Interviewer: Which surface does this 94-residue minibinder cover?

Designer: A mostly helical face of a PRD domain-containing protein from Solobacterium, where hydrophobic side chains lie among charged ones. All structures and binding effects here are computed, with nothing measured.

Interviewer: The target sequence is: MIDKNSIIERLDILREANIISPTVRKKSELVVNRFLDISDDFDQEKMDVFCVHLAIALSRVEKGECESETDENIVAEIKKNGNYNEASKILNEIEDLFQMEIPEGEKILLLIHICNLLER

The binder starts as: SPGEERIRRILEQLKALLKKHKAEIPDSSVSYAFHLSVLENLLFVAAAARKSGREKARDLALERAETLKRDLAKGYPDKEQIRALIREIEELRQ

Predicted complex (target, then binder):
């Protein structure tokens, strides 16, 4: 079972230091809530690391400072991952939830993280 | 203080996580993304510590980030993201 307080503590540190905006802090928590609704069997440590990365990625999208380039070898590798299709669906849901388009470079990094979470 | 205890707790958790994965530095996209994200976590903890005047916590986070950065550079010497993080480490030392 995931301890959500561990995640909130990390998001609050980033918010208090003004590393992420209030909007990003809220969006990050909403995404976390969706993951917790999907399953309570996720690895705590993977969730903790993912949530910080998610918050930072959303901050980059908000600022227009996103990674636009991709590594073709990484893209090919992640598409072979058995969880790729499920991770892609989850990422599409995140984009729909916030009505945003995440640049390709950020999507690849998020997909890698989501695939890692799904490997339970 | 409560703020310092939170930062130290997070740093100990990140240290334990890296130890759990042993000396593995990445042989797959999943392992690379995981370790890169731990590095990003360390740097943002350092930035938060710096902004709040917690210099010892900042230095500890940077020391651990430097060690992880060297390991990542050995496994992935040409990754642009690692180069960007090197610059960030140097800025946070100021």
């Amino acid at each position: 079972m995931i301890d959500k307080n561990s995640i909130i503590e990390r998001l609050d540190i980033l918010r208090e230091a003004n590393i992420i905006s209030p909007t990003v802090r809220k969006k990050s928590e909403l995404v976390v809530n969706r993951f917790l609704d999907i399953s309570d069997d996720f690895d705590q440590e993977k969730m903790d690391v993912f949530c910080v990365h998610l918050a930072i990625a959303l901050s980059r999208v908000e600022k227009g400072e996103c990674e636009s380039e991709t590594d073709e070898n990484i893209v090919a590798e992640i598409k072979k991952n058995g969880n790729y299709n499920e991770a892609s669906k989850i990422l599409n849901e995140i984009e729909d939830l916030f009505q945003m388009e995440i640049p390709e470079g950020e999507k690849i990094l998020l997909l890698i993280h989501i695939c890692n979470l799904l490997e339970r | 203080s409560p703020g310092e205890e939170r930062i130290r707790r997070i740093l100990e958790q990140l240290k334990a996580l890296l130890k759990k994965h042993k000396a593995e530095i990445p042989d797959s996209s999943v392992s690379y993304a995981f370790h890169l994200s731990v590095l990003e976590n360390l740097l943002f903890v350092a930035a938060a510590a710096r902004k709040s005047g917690r210099e010892k916590a900042r230095d500890l986070a940077l020391e651990r980030a430097e060690t992880l950065k060297r390991d990542l550079a050995k496994g992935y010497p040409d990754k642009e993201q690692i180069r960007a993080l090197i610059r960030e480490i140097e800025e946070l030392r100021q």

Binder I10 rests against target R10. Would you expect I10E to loosen the hold?

Designer: Yes, it is predicted to loosen, and no reliable pose emerges. Glutamate could pair with arginine, but nonpolar contact may matter more here.

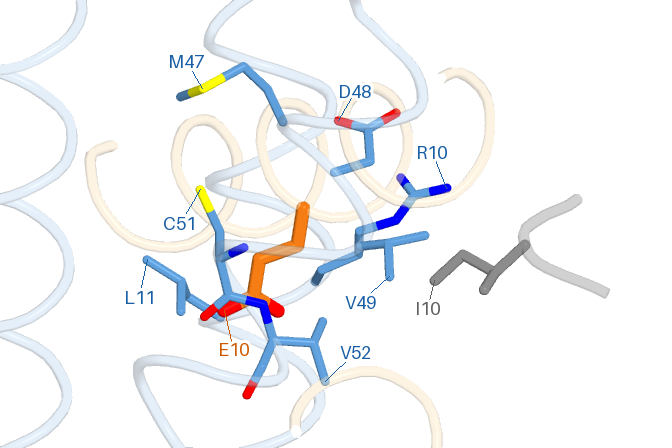
I10E is overlaid on the parent's pose near target R10 and V52, with the old side chain gray, the new orange and target residues blue. Here and below, any dashes link polar atoms that lie close in one sampled model; some don't hold up in repeat predictions, and the text doesn't count them.

Interviewer: Binder Q13 hydrogen-bonds to target R10. Is Q13D an upgrade?

Designer: No, a predicted downgrade. The pose is uncertain, though aspartate may be too short to keep that bond.

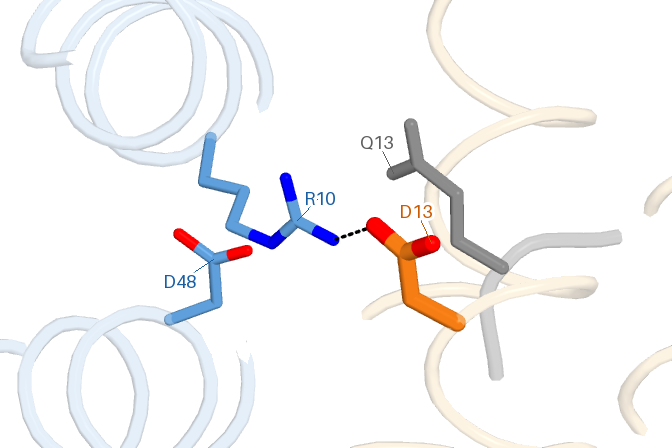
Q13D is shown with target R10 and D48.

Interviewer: Binder I10 touches target R10, E40 hydrogen-bonds to target H53, and K79 pairs with target D71. Where does I10L/E40D/K79L stand against the parent sequence?

Designer: Far behind in predicted binding. Without a dependable pose or separate mutants, no one mutation takes the blame.

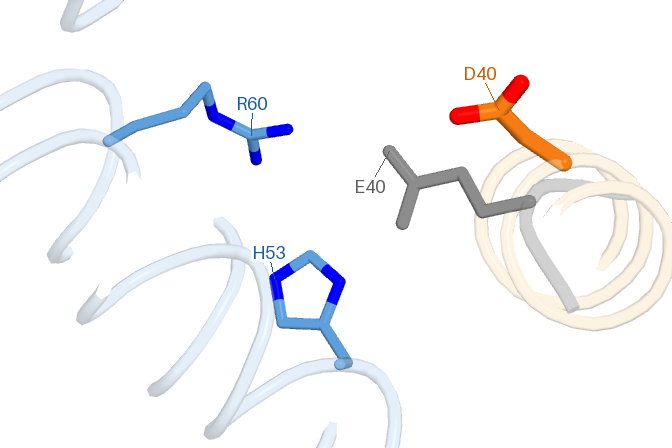
E40D is shown with target H53 and R60.

Interviewer: Binder S31 has no consistent target contact. Is binding lost with S31T?

Designer: Yes, computed binding declines. The mutant's placement is unclear, and the contacts don't explain the loss.

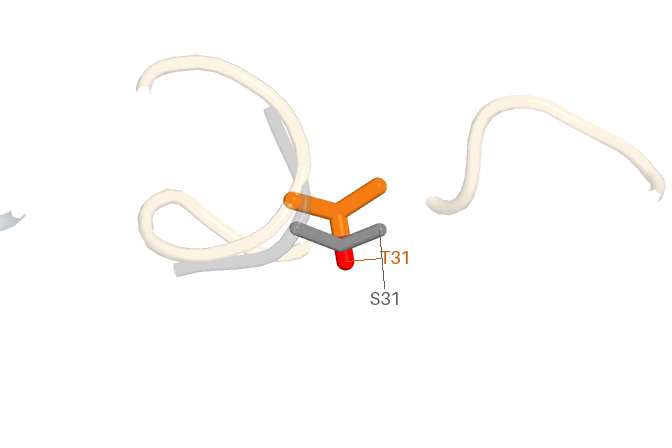
S31T is shown with no target residue close enough to draw.

Interviewer: Binder S29 touches target E77 and I112, with a backbone hydrogen bond to E77. Does S29T bind more tightly?

Designer: No, predicted binding is essentially unchanged, so serine stays. Threonine adds a hydrogen bond to E77, and binder F34 meets target K46, apparently to little benefit.

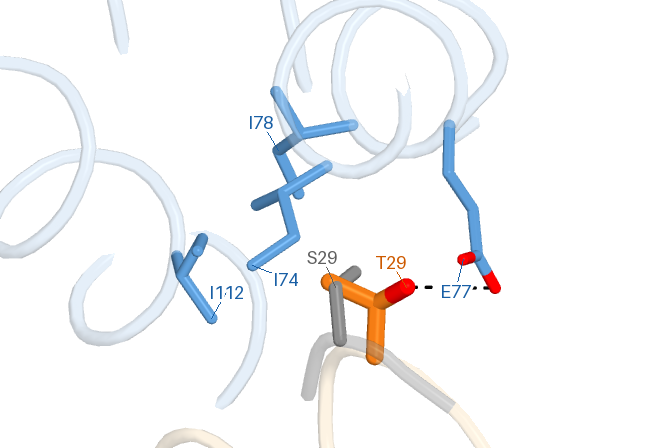
S29T is shown with target I74, E77, I78 and I112.

Interviewer: Binder R6 touches target E9 and I13 and forms a salt bridge with E16. Binder R9 pairs with target E9, while F34 grazes target V49 and N116. Should R6Y/R9K/F34L loosen the hold?

Designer: Yes, the modelled hold loosens, with no trustworthy pose. Losing the R6 salt bridge is one possible cause.

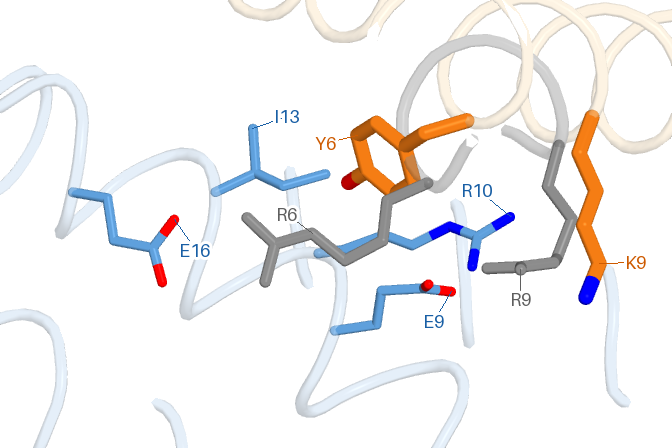
R6Y and R9K are overlaid on the parent's pose beside target E9, R10, I13 and E16.

Interviewer: Binder G3, S52 and R64, on the first, second and third helices, lack stable target contacts. Is G3E/S52L/R64Q an upgrade?

Designer: Yes, a large predicted upgrade, and it becomes the parent sequence. L52 packs against target A17, E3 sits near the like-charged target E16, and Q64 makes no lasting contact. Binder F44 loses target L14, and Q81 loses target L109. The new hydrophobic contact might explain the gain, but no mutant isolates it.

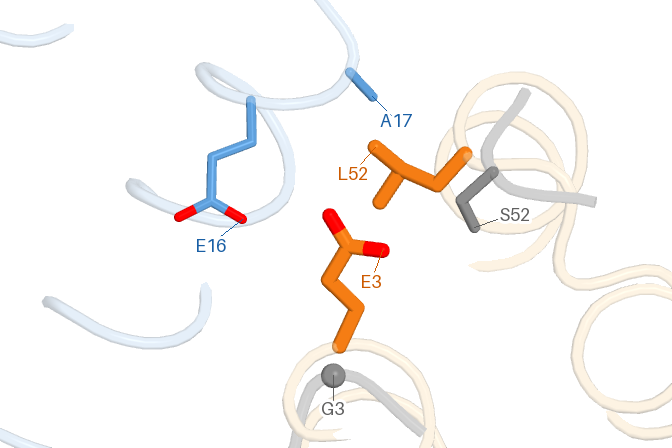
S52L and G3E are shown with target E16 and A17.

Interviewer: Binder R6 still engages target E9, I13 and E16. Where does R6G stand against this parent?

Designer: Behind it, by prediction. Glycine loses those contacts and the pose shifts, bringing binder V30 and F34 onto target I112 while L17 leaves target E45. Arginine's length and charge probably help anchor the first helix.

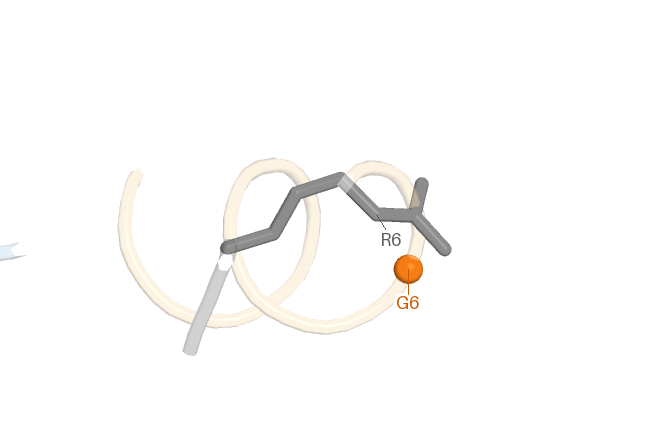
R6G is shown with the old binder overlaid on the new pose and no target residue near enough to draw.

Interviewer: Binder L17, further along that helix, leans on target E45. Is binding lost with L17F?

Designer: No, predicted binding improves, and the mutation is kept. F17 touches both E45 and V49 on the target, so the larger ring seems to reach more nonpolar surface. The second helix adjusts too: V30 gains target I78, V30 and F34 replace A33 against target I112, and hydrogen bonds from S29 to target E77 and E40 to target H53 drop out.

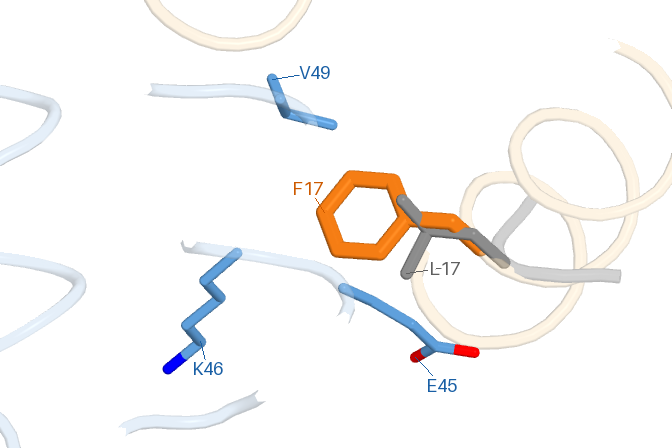
L17F is shown with target E45, K46 and V49.

Interviewer: Binder N41, on the second helix, lies against target V52. Does N41Q bind more tightly?

Designer: No, modelled binding is about the same. Glutamine adds packing and a hydrogen bond to the backbone of target V49, and binder F17 reaches target K46. Binder S37 loses its bond to target H53, perhaps offsetting those gains.

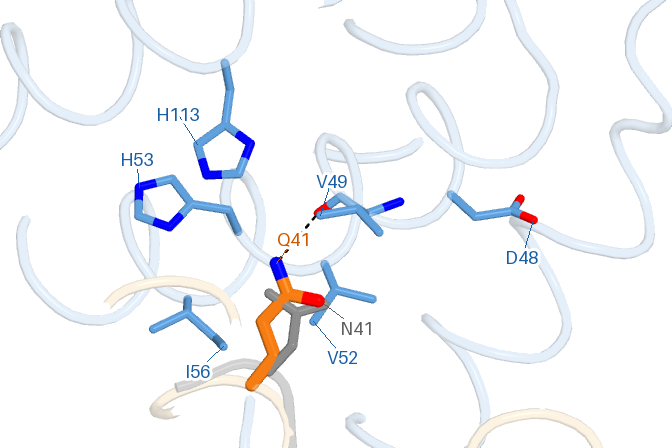
N41Q is shown with target V49, V52 and H53.

Interviewer: Binder K51 touches target A17. Would you expect K51R to loosen the hold?

Designer: No, the predicted hold is unchanged. Arginine hydrogen-bonds to the target backbone at A17 and N18 and touches I19. Those bonds may merely replace bonds to water.

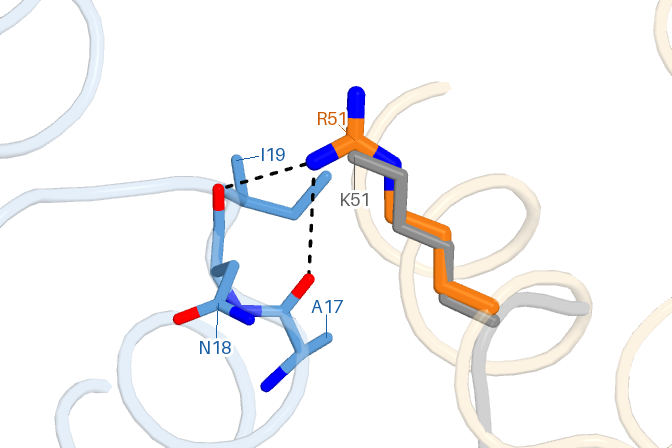
K51R is shown with target A17, N18 and I19.

Interviewer: Binder R9 forms a salt bridge with target E9. Is R9K alone an upgrade?

Designer: More of a sidegrade in the prediction, so the parent stays. Lysine drops the bridge, which suggests it contributes little.

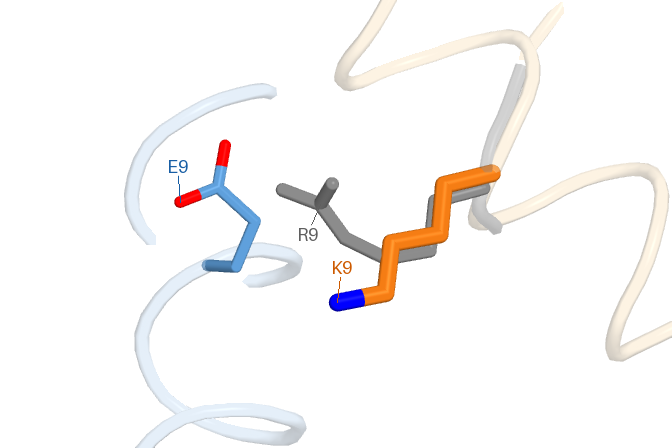
R9K is shown with target E9.

Interviewer: Binder E40 now pairs with target R60, while N41 and K51 touch target V52 and A17, respectively. Where does E40K/N41L/K51V stand?

Designer: Far behind the parent in computed binding. L41 contacts target V49, V52 and H53, and V51 keeps A17, but K40 has no partner. Reversing the charge near R60 is a plausible cause, though the mutations can't be separated.

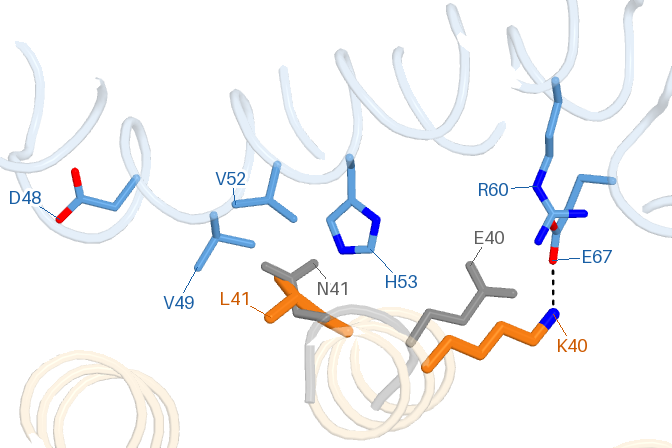
N41L and E40K are shown with target V49, V52, H53 and R60.

Interviewer: Is binding lost with N41K, replacing the asparagine against target V52?

Designer: Yes, it is predicted to decline. Lysine touches target V52 and I56 and hydrogen-bonds to H53, but its charge approaches target R60. Repulsion probably outweighs the added contacts.

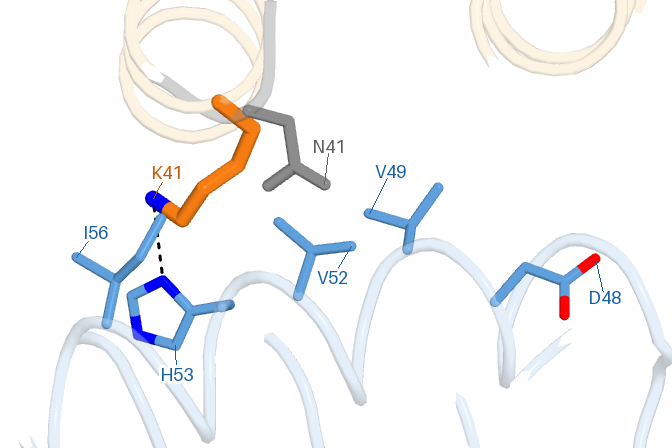
N41K is shown with target V52, H53 and I56.

Interviewer: Binder E3 sits near target E16, F34 against target I112 and H113, and N41 against target V52. Does E3Q/F34E/N41D bind more tightly?

Designer: No, predicted binding is far weaker. Q3, E34 and D41 hydrogen-bond to target E16, N116 and H53, respectively. However, the F34 packing is gone, binder F17 leaves target E45, and V30 leaves target I78. Losing the ring or burying new charges may be responsible.

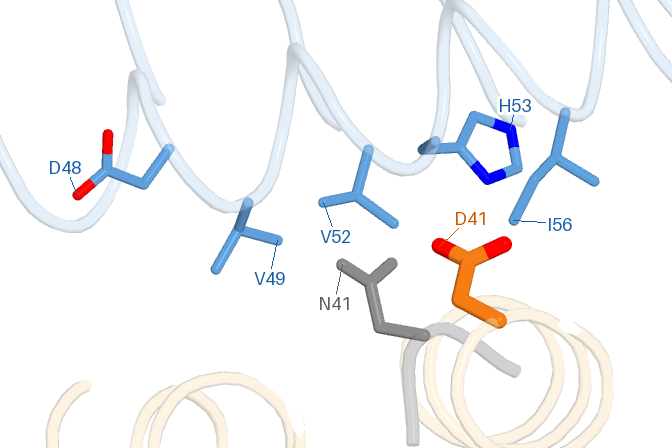
N41D is shown with target D48, V52 and H53.

Interviewer: Would you expect N41S, shortening that side chain against target V52, to loosen the hold?

Designer: No, it is predicted to tighten, and serine is kept. It still touches V52, while binder F34 gains target V49 and K51 gains target I19, although S37 loses its bond to target H53. A smaller residue may let the helix settle more snugly.

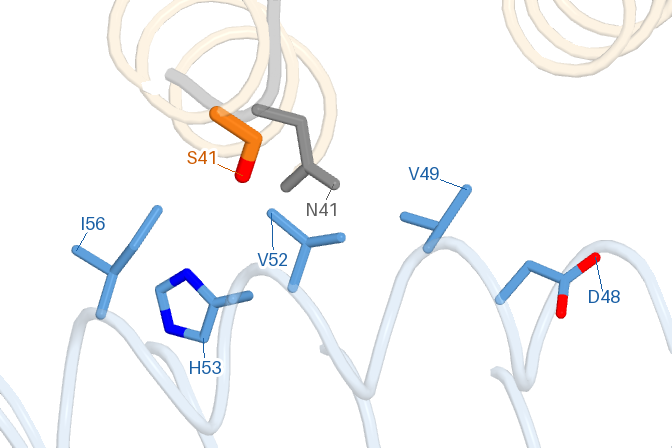
N41S is shown with target V49, V52 and H53.

Interviewer: Which design is best overall?

Designer: G3E/L17F/N41S/S52L/R64Q, predicted to bind far better than the start, with a confidently modelled interface. Its sequence is: SPEEERIRRILEQLKAFLKKHKAEIPDSSVSYAFHLSVLESLLFVAAAARKLGREKARDLALEQAETLKRDLAKGYPDKEQIRALIREIEELRQ

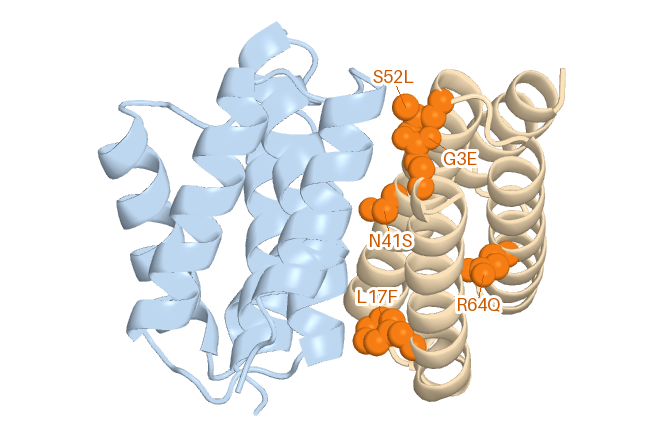
The final complex shows the target in pale blue and the binder in pale orange, with side chains that differ from the start as orange spheres.

Interviewer: What does this target want from a binder?

Designer: On the binder's first helix, the predictions favor arginine at 6 for target E9 and E16, isoleucine at 10 and glutamine at 13 for target R10, and an aromatic ring at 17 over target E45 and V49.

On the second, they favor a small, neutral residue at 41 against target V52. The best design also has hydrophobic V30 and F34 around target I112, F44 against target I19 and I56, L52 against target A17, and acidic E40 opposite target R60, although none of these is tested alone.

Conservative swaps at binder positions 9, 29 and 51 change little, even when they add hydrogen bonds. The predictions disfavor glycine at 6, glutamate at 10, aspartate at 13, threonine at 31 and a positive charge at 41 beside target R60.